Researcher: The target is a clan AA aspartic protease from a Poribacteria bacterium, with this sequence: MVRGVVIDHSPYVEVEVFGNRSQTVVTALLDTGFSADLCLPIEIGIALGLELWDVVETELADGTLNLEPSYSAHINWNGELRMVDVILTYSDEALVGTGLLEGKSVNIDFRTGEVMIE

The starting design is a 68-residue minibinder: HRERMKAAHKRFHPALTRRLRELVRAFRAAGIDPATSPAFAREMHRVHDELLGELERELAQIEREAAQ

Backbone model:
């Protein structure tokens, strides 16, 4: 079971992330609109020494091709070490996406501020 | 100087994306699929290491200026 809290009306969980150089714990927003695994601020990704793993092309609505670098990291997710894809962001906020929520039940109780993923 | 360091990190991503797009185009023009090419993987990592090295040098310079 992964536990988190509601902060300022948004659900957050802590994720321990392991890179080639170091490890850290990030507080990440649960974002059901983010369809991959993990998104980290650029500064955190560089400090962790994440390995560039792949380049993903997507077609934008106007028909142009968008190219996005994808990194690799390990996380401690519900007590299990798991390899995940990481996208670096200009934002200061880390995200957990639906890639990490697949097969799980998410409960967010805005009255108590409790977040549970099981 | 913290804003300068953050700005340097934020410039890294579009620089990397531009260089990787050029690399993808070059391999495709040569008839080579980047997804299955060991040579593409090597060049991708070389480009990444080059840009990361440039970023690290810029960050070090910013820190030196802040210490004066």

How does it sit?

Modeller: All structures here are computer models, and every outcome is predicted from them rather than measured. On the binder's first helix, H9 and F12 rest against target I46, while K10, H13 and P14 gather around target Y90. Binder L16, L20 and V24 cover a hydrophobic patch formed by target V55, L67 and P69. On the second helix, M44, H45 and H48 meet target L52, and the binder's own L52 and L55 lean on target I46. Salt bridges join binder K6, R28 and E56 to target D92, E57 and R21, respectively.

Researcher: With that as the reference, what does F12D+P14A+T17F+E56L do?

Modeller: Predicted binding is far weaker, and the mutant cannot be placed reliably. Putting a charge where F12 meets target I46 and removing E56's salt bridge are both plausible causes.

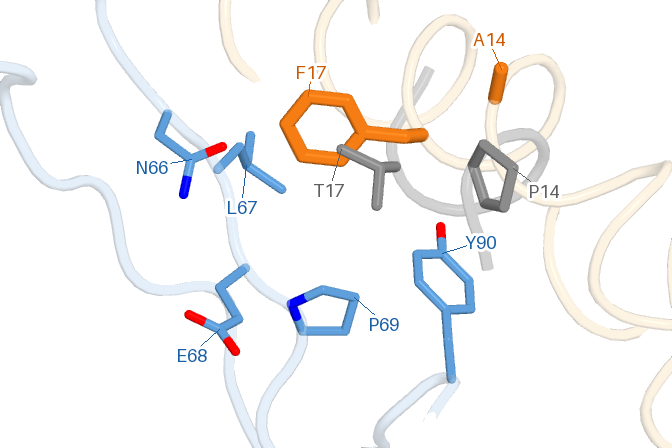
T17F and P14A overlaid on the earlier pose near target L67, P69 and Y90, with old side chains gray, new ones orange and target residues blue. The close-ups each come from a single predicted structure, whose polar contacts are dashed; some don't hold up in repeat predictions, and the text doesn't count them.

Researcher: And V24Y+L55I?

Modeller: It scores far below the reference. Y24 keeps valine's contact with target L67 and reaches target E57 and L65, but I55 lets go of target I46, and binder L20 loses target P69. The new contacts may not repay the disturbed packing.

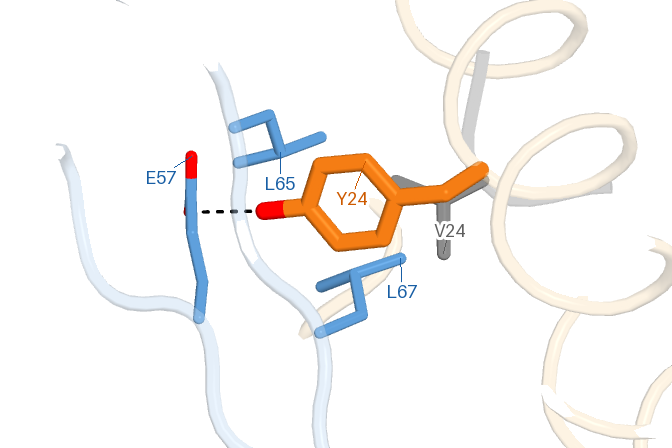
V24Y beside target E57, L65 and L67.

Researcher: What about R21A on the binder?

Modeller: Predicted binding is essentially unchanged. This first-helix arginine only grazes target L67, so alanine probably has little to lose.

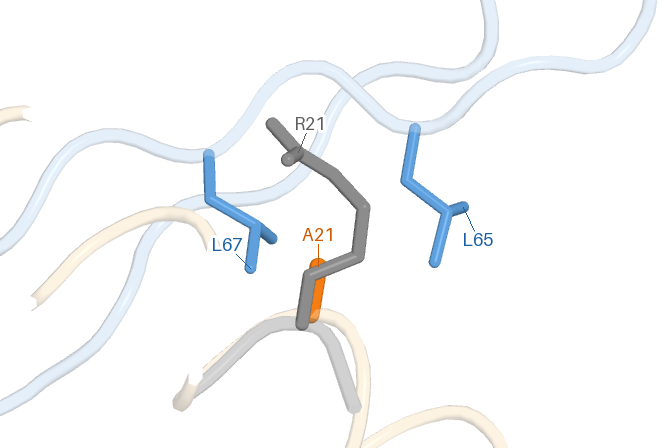
R21A near target L65 and L67.

Researcher: And R21Q?

Modeller: It scores level with the reference. Glutamine settles against target L67 and hydrogen-bonds to the backbone of target L65, without evident benefit.

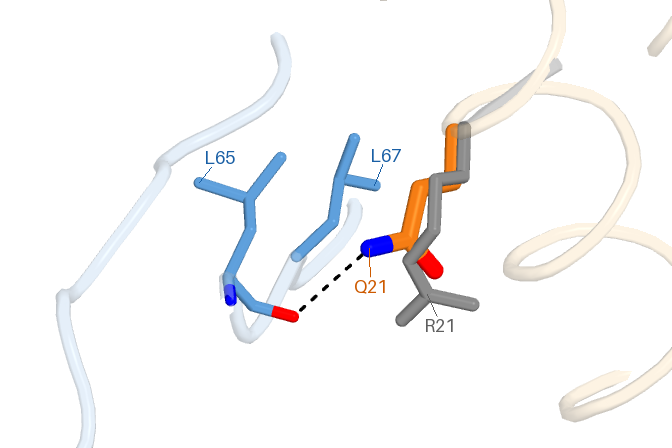
R21Q near target L65 and L67.

Researcher: How does K6E+L16Y fare?

Modeller: It is expected to reduce affinity sharply, and no dependable pose emerges. Glutamate may repel target D92, lysine's former partner, and tyrosine may crowd target P69.

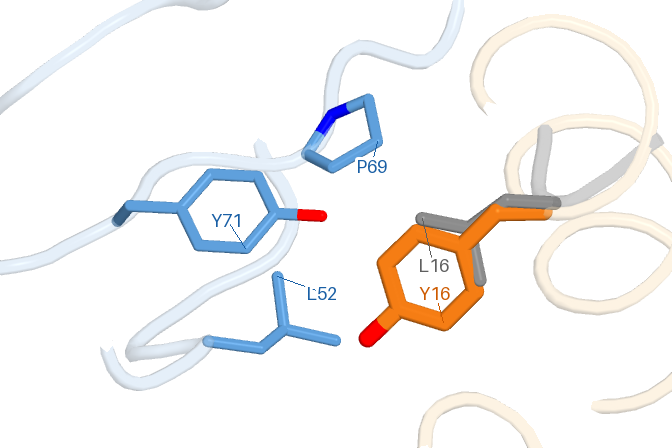
L16Y overlaid on the earlier pose, with target L52, P69 and Y71.

Researcher: What about T17I+R25Q?

Modeller: The modelled interaction gets stronger, making this the reference. Threonine only brushes target L67 and P69, whereas isoleucine packs against that proline, as binder H13 now does too. Position 25 has no lasting target contact either way. Hydrophobic packing at 17 is the likelier explanation, though the substitutions are not separated.

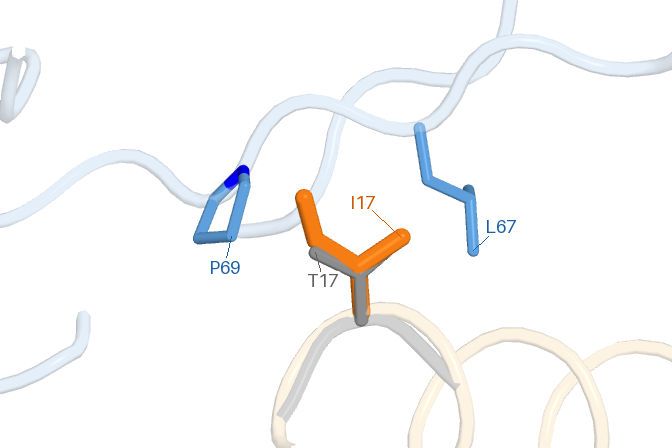
T17I beside target L67 and P69.

Researcher: From there, I17R+R28Y?

Modeller: Predicted binding is weaker. R17 keeps target P69, adding hydrogen bonds and a salt bridge to target E68. Y28 trades the salt bridge with target E57 for a hydrogen bond and packing. That trade, or the cost of stripping water from R17, may outweigh the gains.

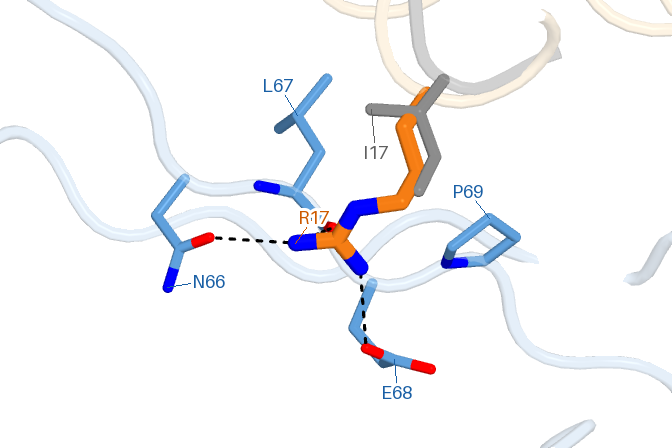
I17R among target N66, L67, E68 and P69.

Researcher: What does binder L52Y do alone?

Modeller: The modelled interaction gets much weaker. Tyrosine retains leucine's contact with target I46 and adds hydrogen bonds to that residue's backbone and to target R21. The contacts don't explain the drop; perhaps the ring fits poorly here.

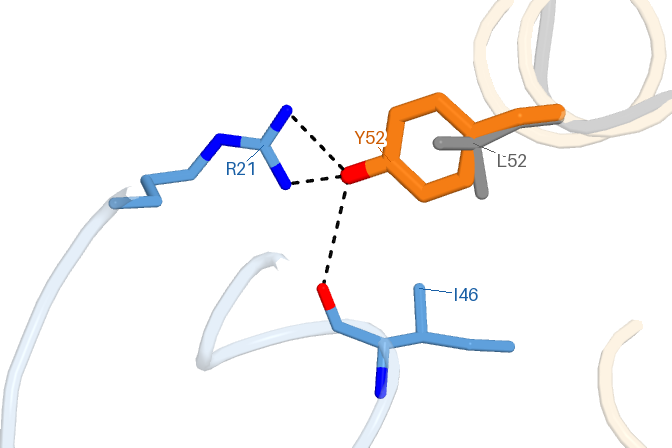
Binder L52Y beside target R21 and I46.

Researcher: And K10M+L16V+H45D+L55Y?

Modeller: That scores far below the reference. M10, V16 and Y55 keep their target partners, Y90, P69 and I46. However, D45 loses histidine's hydrogen bond to the backbone of target L52, and binder H9 comes off target I46. Either loss could contribute.

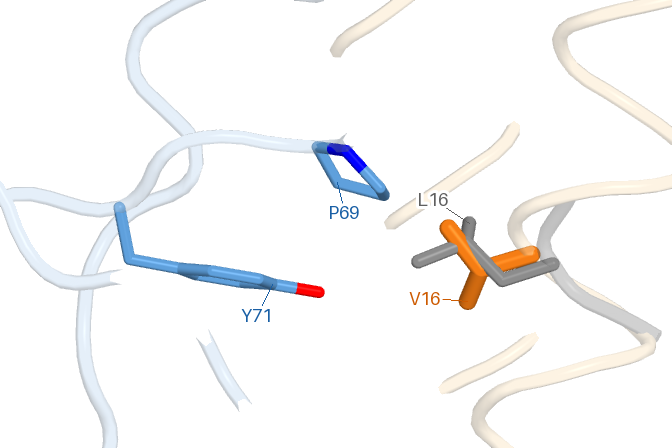
L16V near target P69 and Y71.

Researcher: What happens with H13L+L20Y+R21H+L52P?

Modeller: Predicted binding is much weaker, with no trustworthy placement. Proline could break the second helix where it meets target I46, and tyrosine may be too large for L20's place against target V55 and P69.

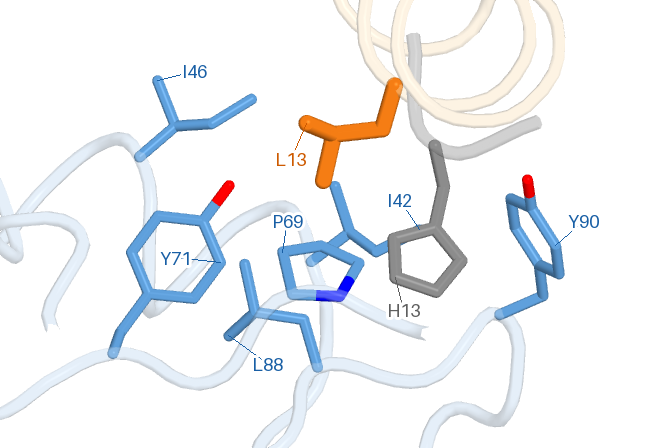
H13L with target I42, P69, L88 and Y90.

Researcher: And H13L+R28Q+F40M+L52F?

Modeller: This mutant is expected to reduce affinity. L13 keeps target I42 and Y90 but loses P69, and Q28 gives up the salt bridge to target E57. F52 touches target R21 as well as I46. Position 40 stays off the interface, though nearby binder M44 loses some packing. No single cause can be picked out.

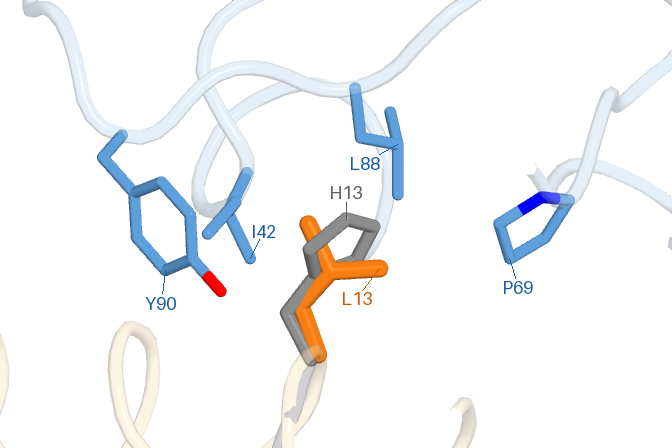
H13L among target I42, P69, L88 and Y90.

Researcher: How about I17R+L20A?

Modeller: The modelled interaction gets far weaker. R17 again pairs with target E68, but alanine scarcely reaches the patch where leucine covers target V55 and P69. Leaving that hydrophobic surface poorly covered is probably costly.

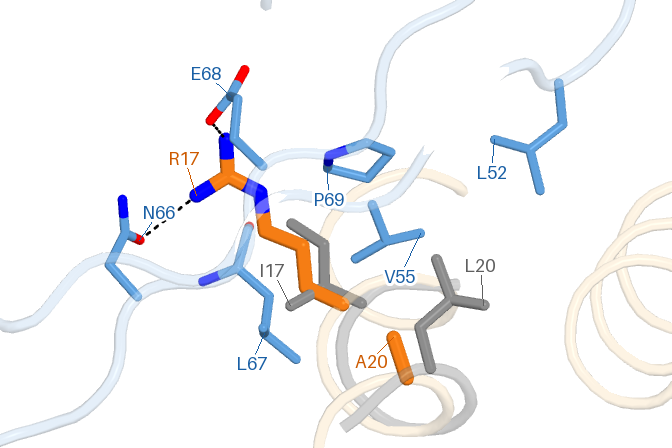
I17R and L20A facing target V55, L67, E68 and P69.

Researcher: What of K10P+R21Y+F40M+E56Y?

Modeller: It falls far below the reference in predicted binding. The binder sits differently: P10 touches target L88 as well as Y90, position 21 moves from target L67 to V55, and Y56 exchanges the salt bridge with target R21 for packing on target I46. Proline may distort the first helix.

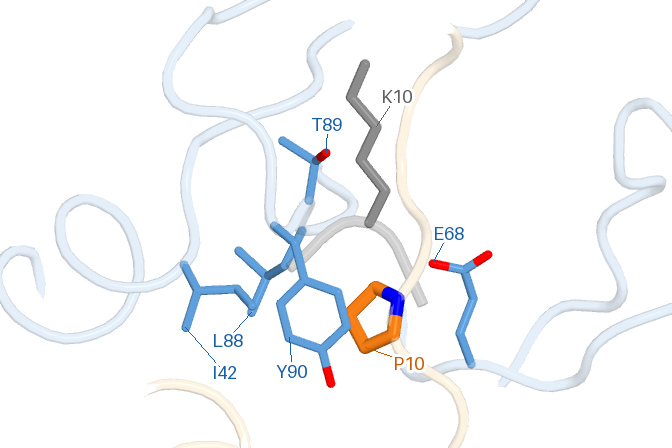
K10P near target L88 and Y90, with the old binder overlaid on the new pose.

Researcher: And K10Y alone?

Modeller: It is expected to enhance affinity, and it is carried forward. Like lysine, tyrosine lies against target Y90, but it also hydrogen-bonds to that residue's backbone and reaches target I42. Binder K6 and H9 gain packing on target E43 and I42, respectively. The ring seems to fill this corner better.

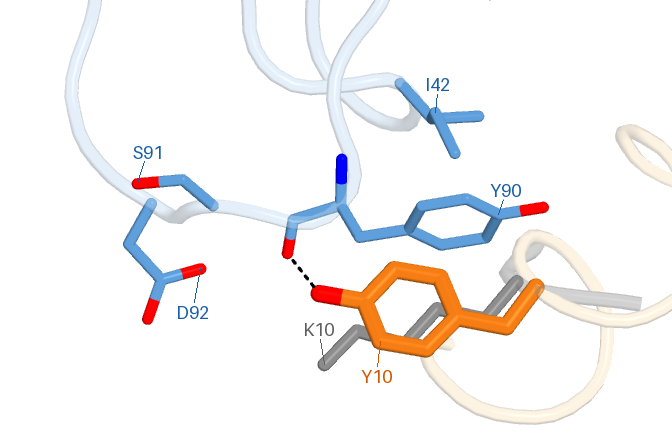
K10Y beside target I42, Y90 and D92.

Researcher: What does L20F+R21Q do?

Modeller: Predicted binding is weaker. F20 keeps target V55 and P69 and adds target L52, while Q21 stays against target L67, so the contacts offer no clear reason. Since R21Q alone is neutral in the starting design, suspicion falls on phenylalanine's shape.

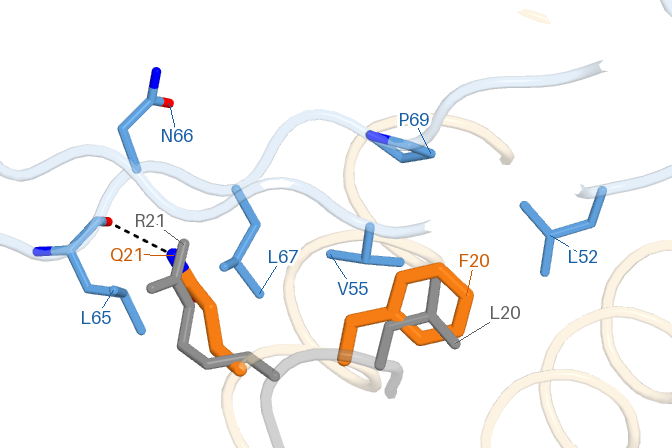
L20F and R21Q facing target L52, V55, L67 and P69.

Researcher: And Y10R+H13L+P14D+R21K?

Modeller: It scores above the reference and replaces it. L13 lies against target I42, L88 and Y90, trading P69 for L88, and D14 adds a hydrogen bond to target Y90 that proline's side chain cannot make. R10 retains only the packing on Y90, and K21 loosens contact with target L67. A better fit around Y90 may be responsible, but no substitution is isolated, and H13L also appears in mutants that score poorly.

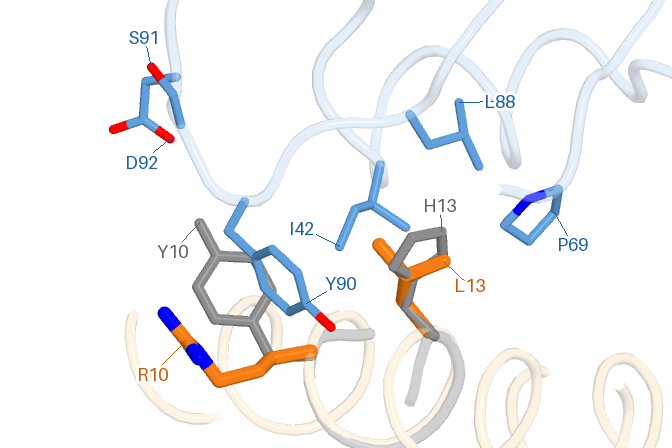
H13L and Y10R around target I42, L88 and Y90.

Researcher: What about K6R?

Modeller: The modelled interaction holds steady. Arginine only skims target D92, losing lysine's salt bridge, which suggests that this pairing contributes little.

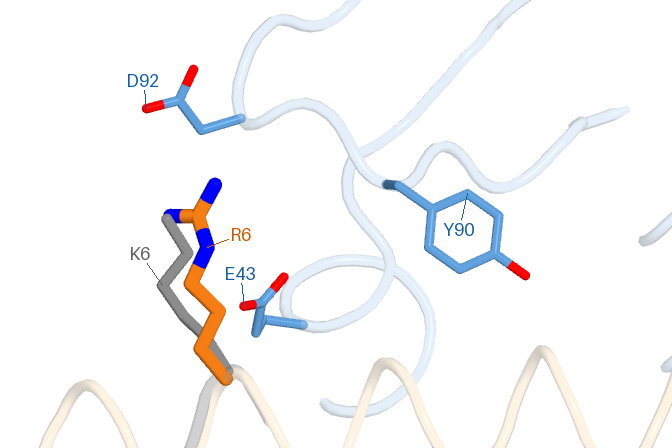
K6R near target E43, Y90 and D92.

Researcher: And K6R+D14M?

Modeller: Little change in affinity is expected, so the reference stays. Here R6 does bridge to target D92, while M14 packs against target Y90 without aspartate's hydrogen bond. That bond therefore looks dispensable.

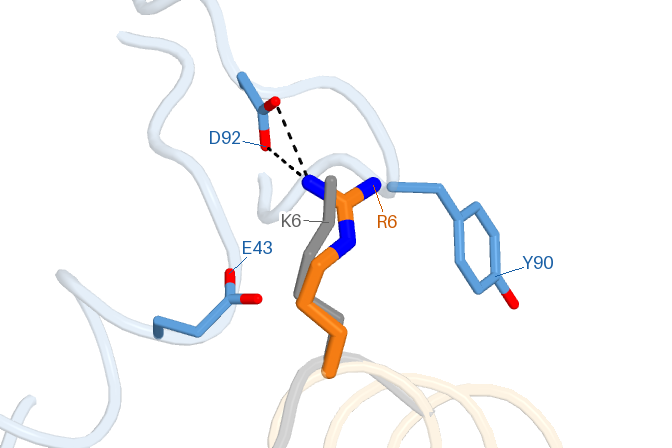
K6R with target E43, Y90 and D92.

Researcher: Which design is best overall?

Modeller: The one carrying K10R+H13L+P14D+T17I+R21K+R25Q, whose predicted binding is far stronger than the starting design's, with a confidently modelled interface: HRERMKAAHRRFLDALIRRLKELVQAFRAAGIDPATSPAFAREMHRVHDELLGELERELAQIEREAAQ

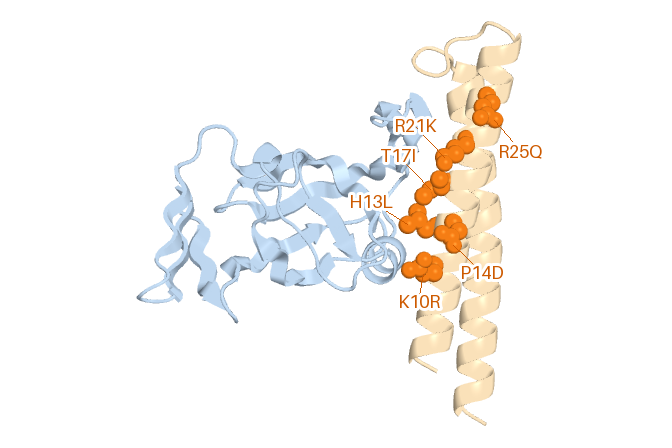
The final complex, with the target pale blue, the binder pale orange and side chains changed from the start as orange spheres.

Researcher: So what does this target want from a binder?

Modeller: The predictions favor closely fitted hydrophobic side chains. Binder L16, I17, L20 and V24 cover target V55, L67 and P69, and mutants that shrink or enlarge 16 or 20 all score lower, though always alongside other substitutions. Around target I42, L88 and Y90, the favored combination has leucine at 13, flanked by side chains at 10 and 14 that lie against Y90. Tyrosine at 10 helps alone, while arginine serves in the best design.

Binder H9, F12, L52 and L55 surround target I46, and binder M44 and H48 cover target L52. The salt bridges from binder R28 and E56 look worth keeping, whereas binder position 21 is tolerant and position 6 accepts lysine or arginine.

The predictions argue against tyrosine at binder 52 and, less directly, against new helix prolines or acidic residues facing target I46 or D92. Extra hydrogen bonds alone are no assurance of stronger predicted binding.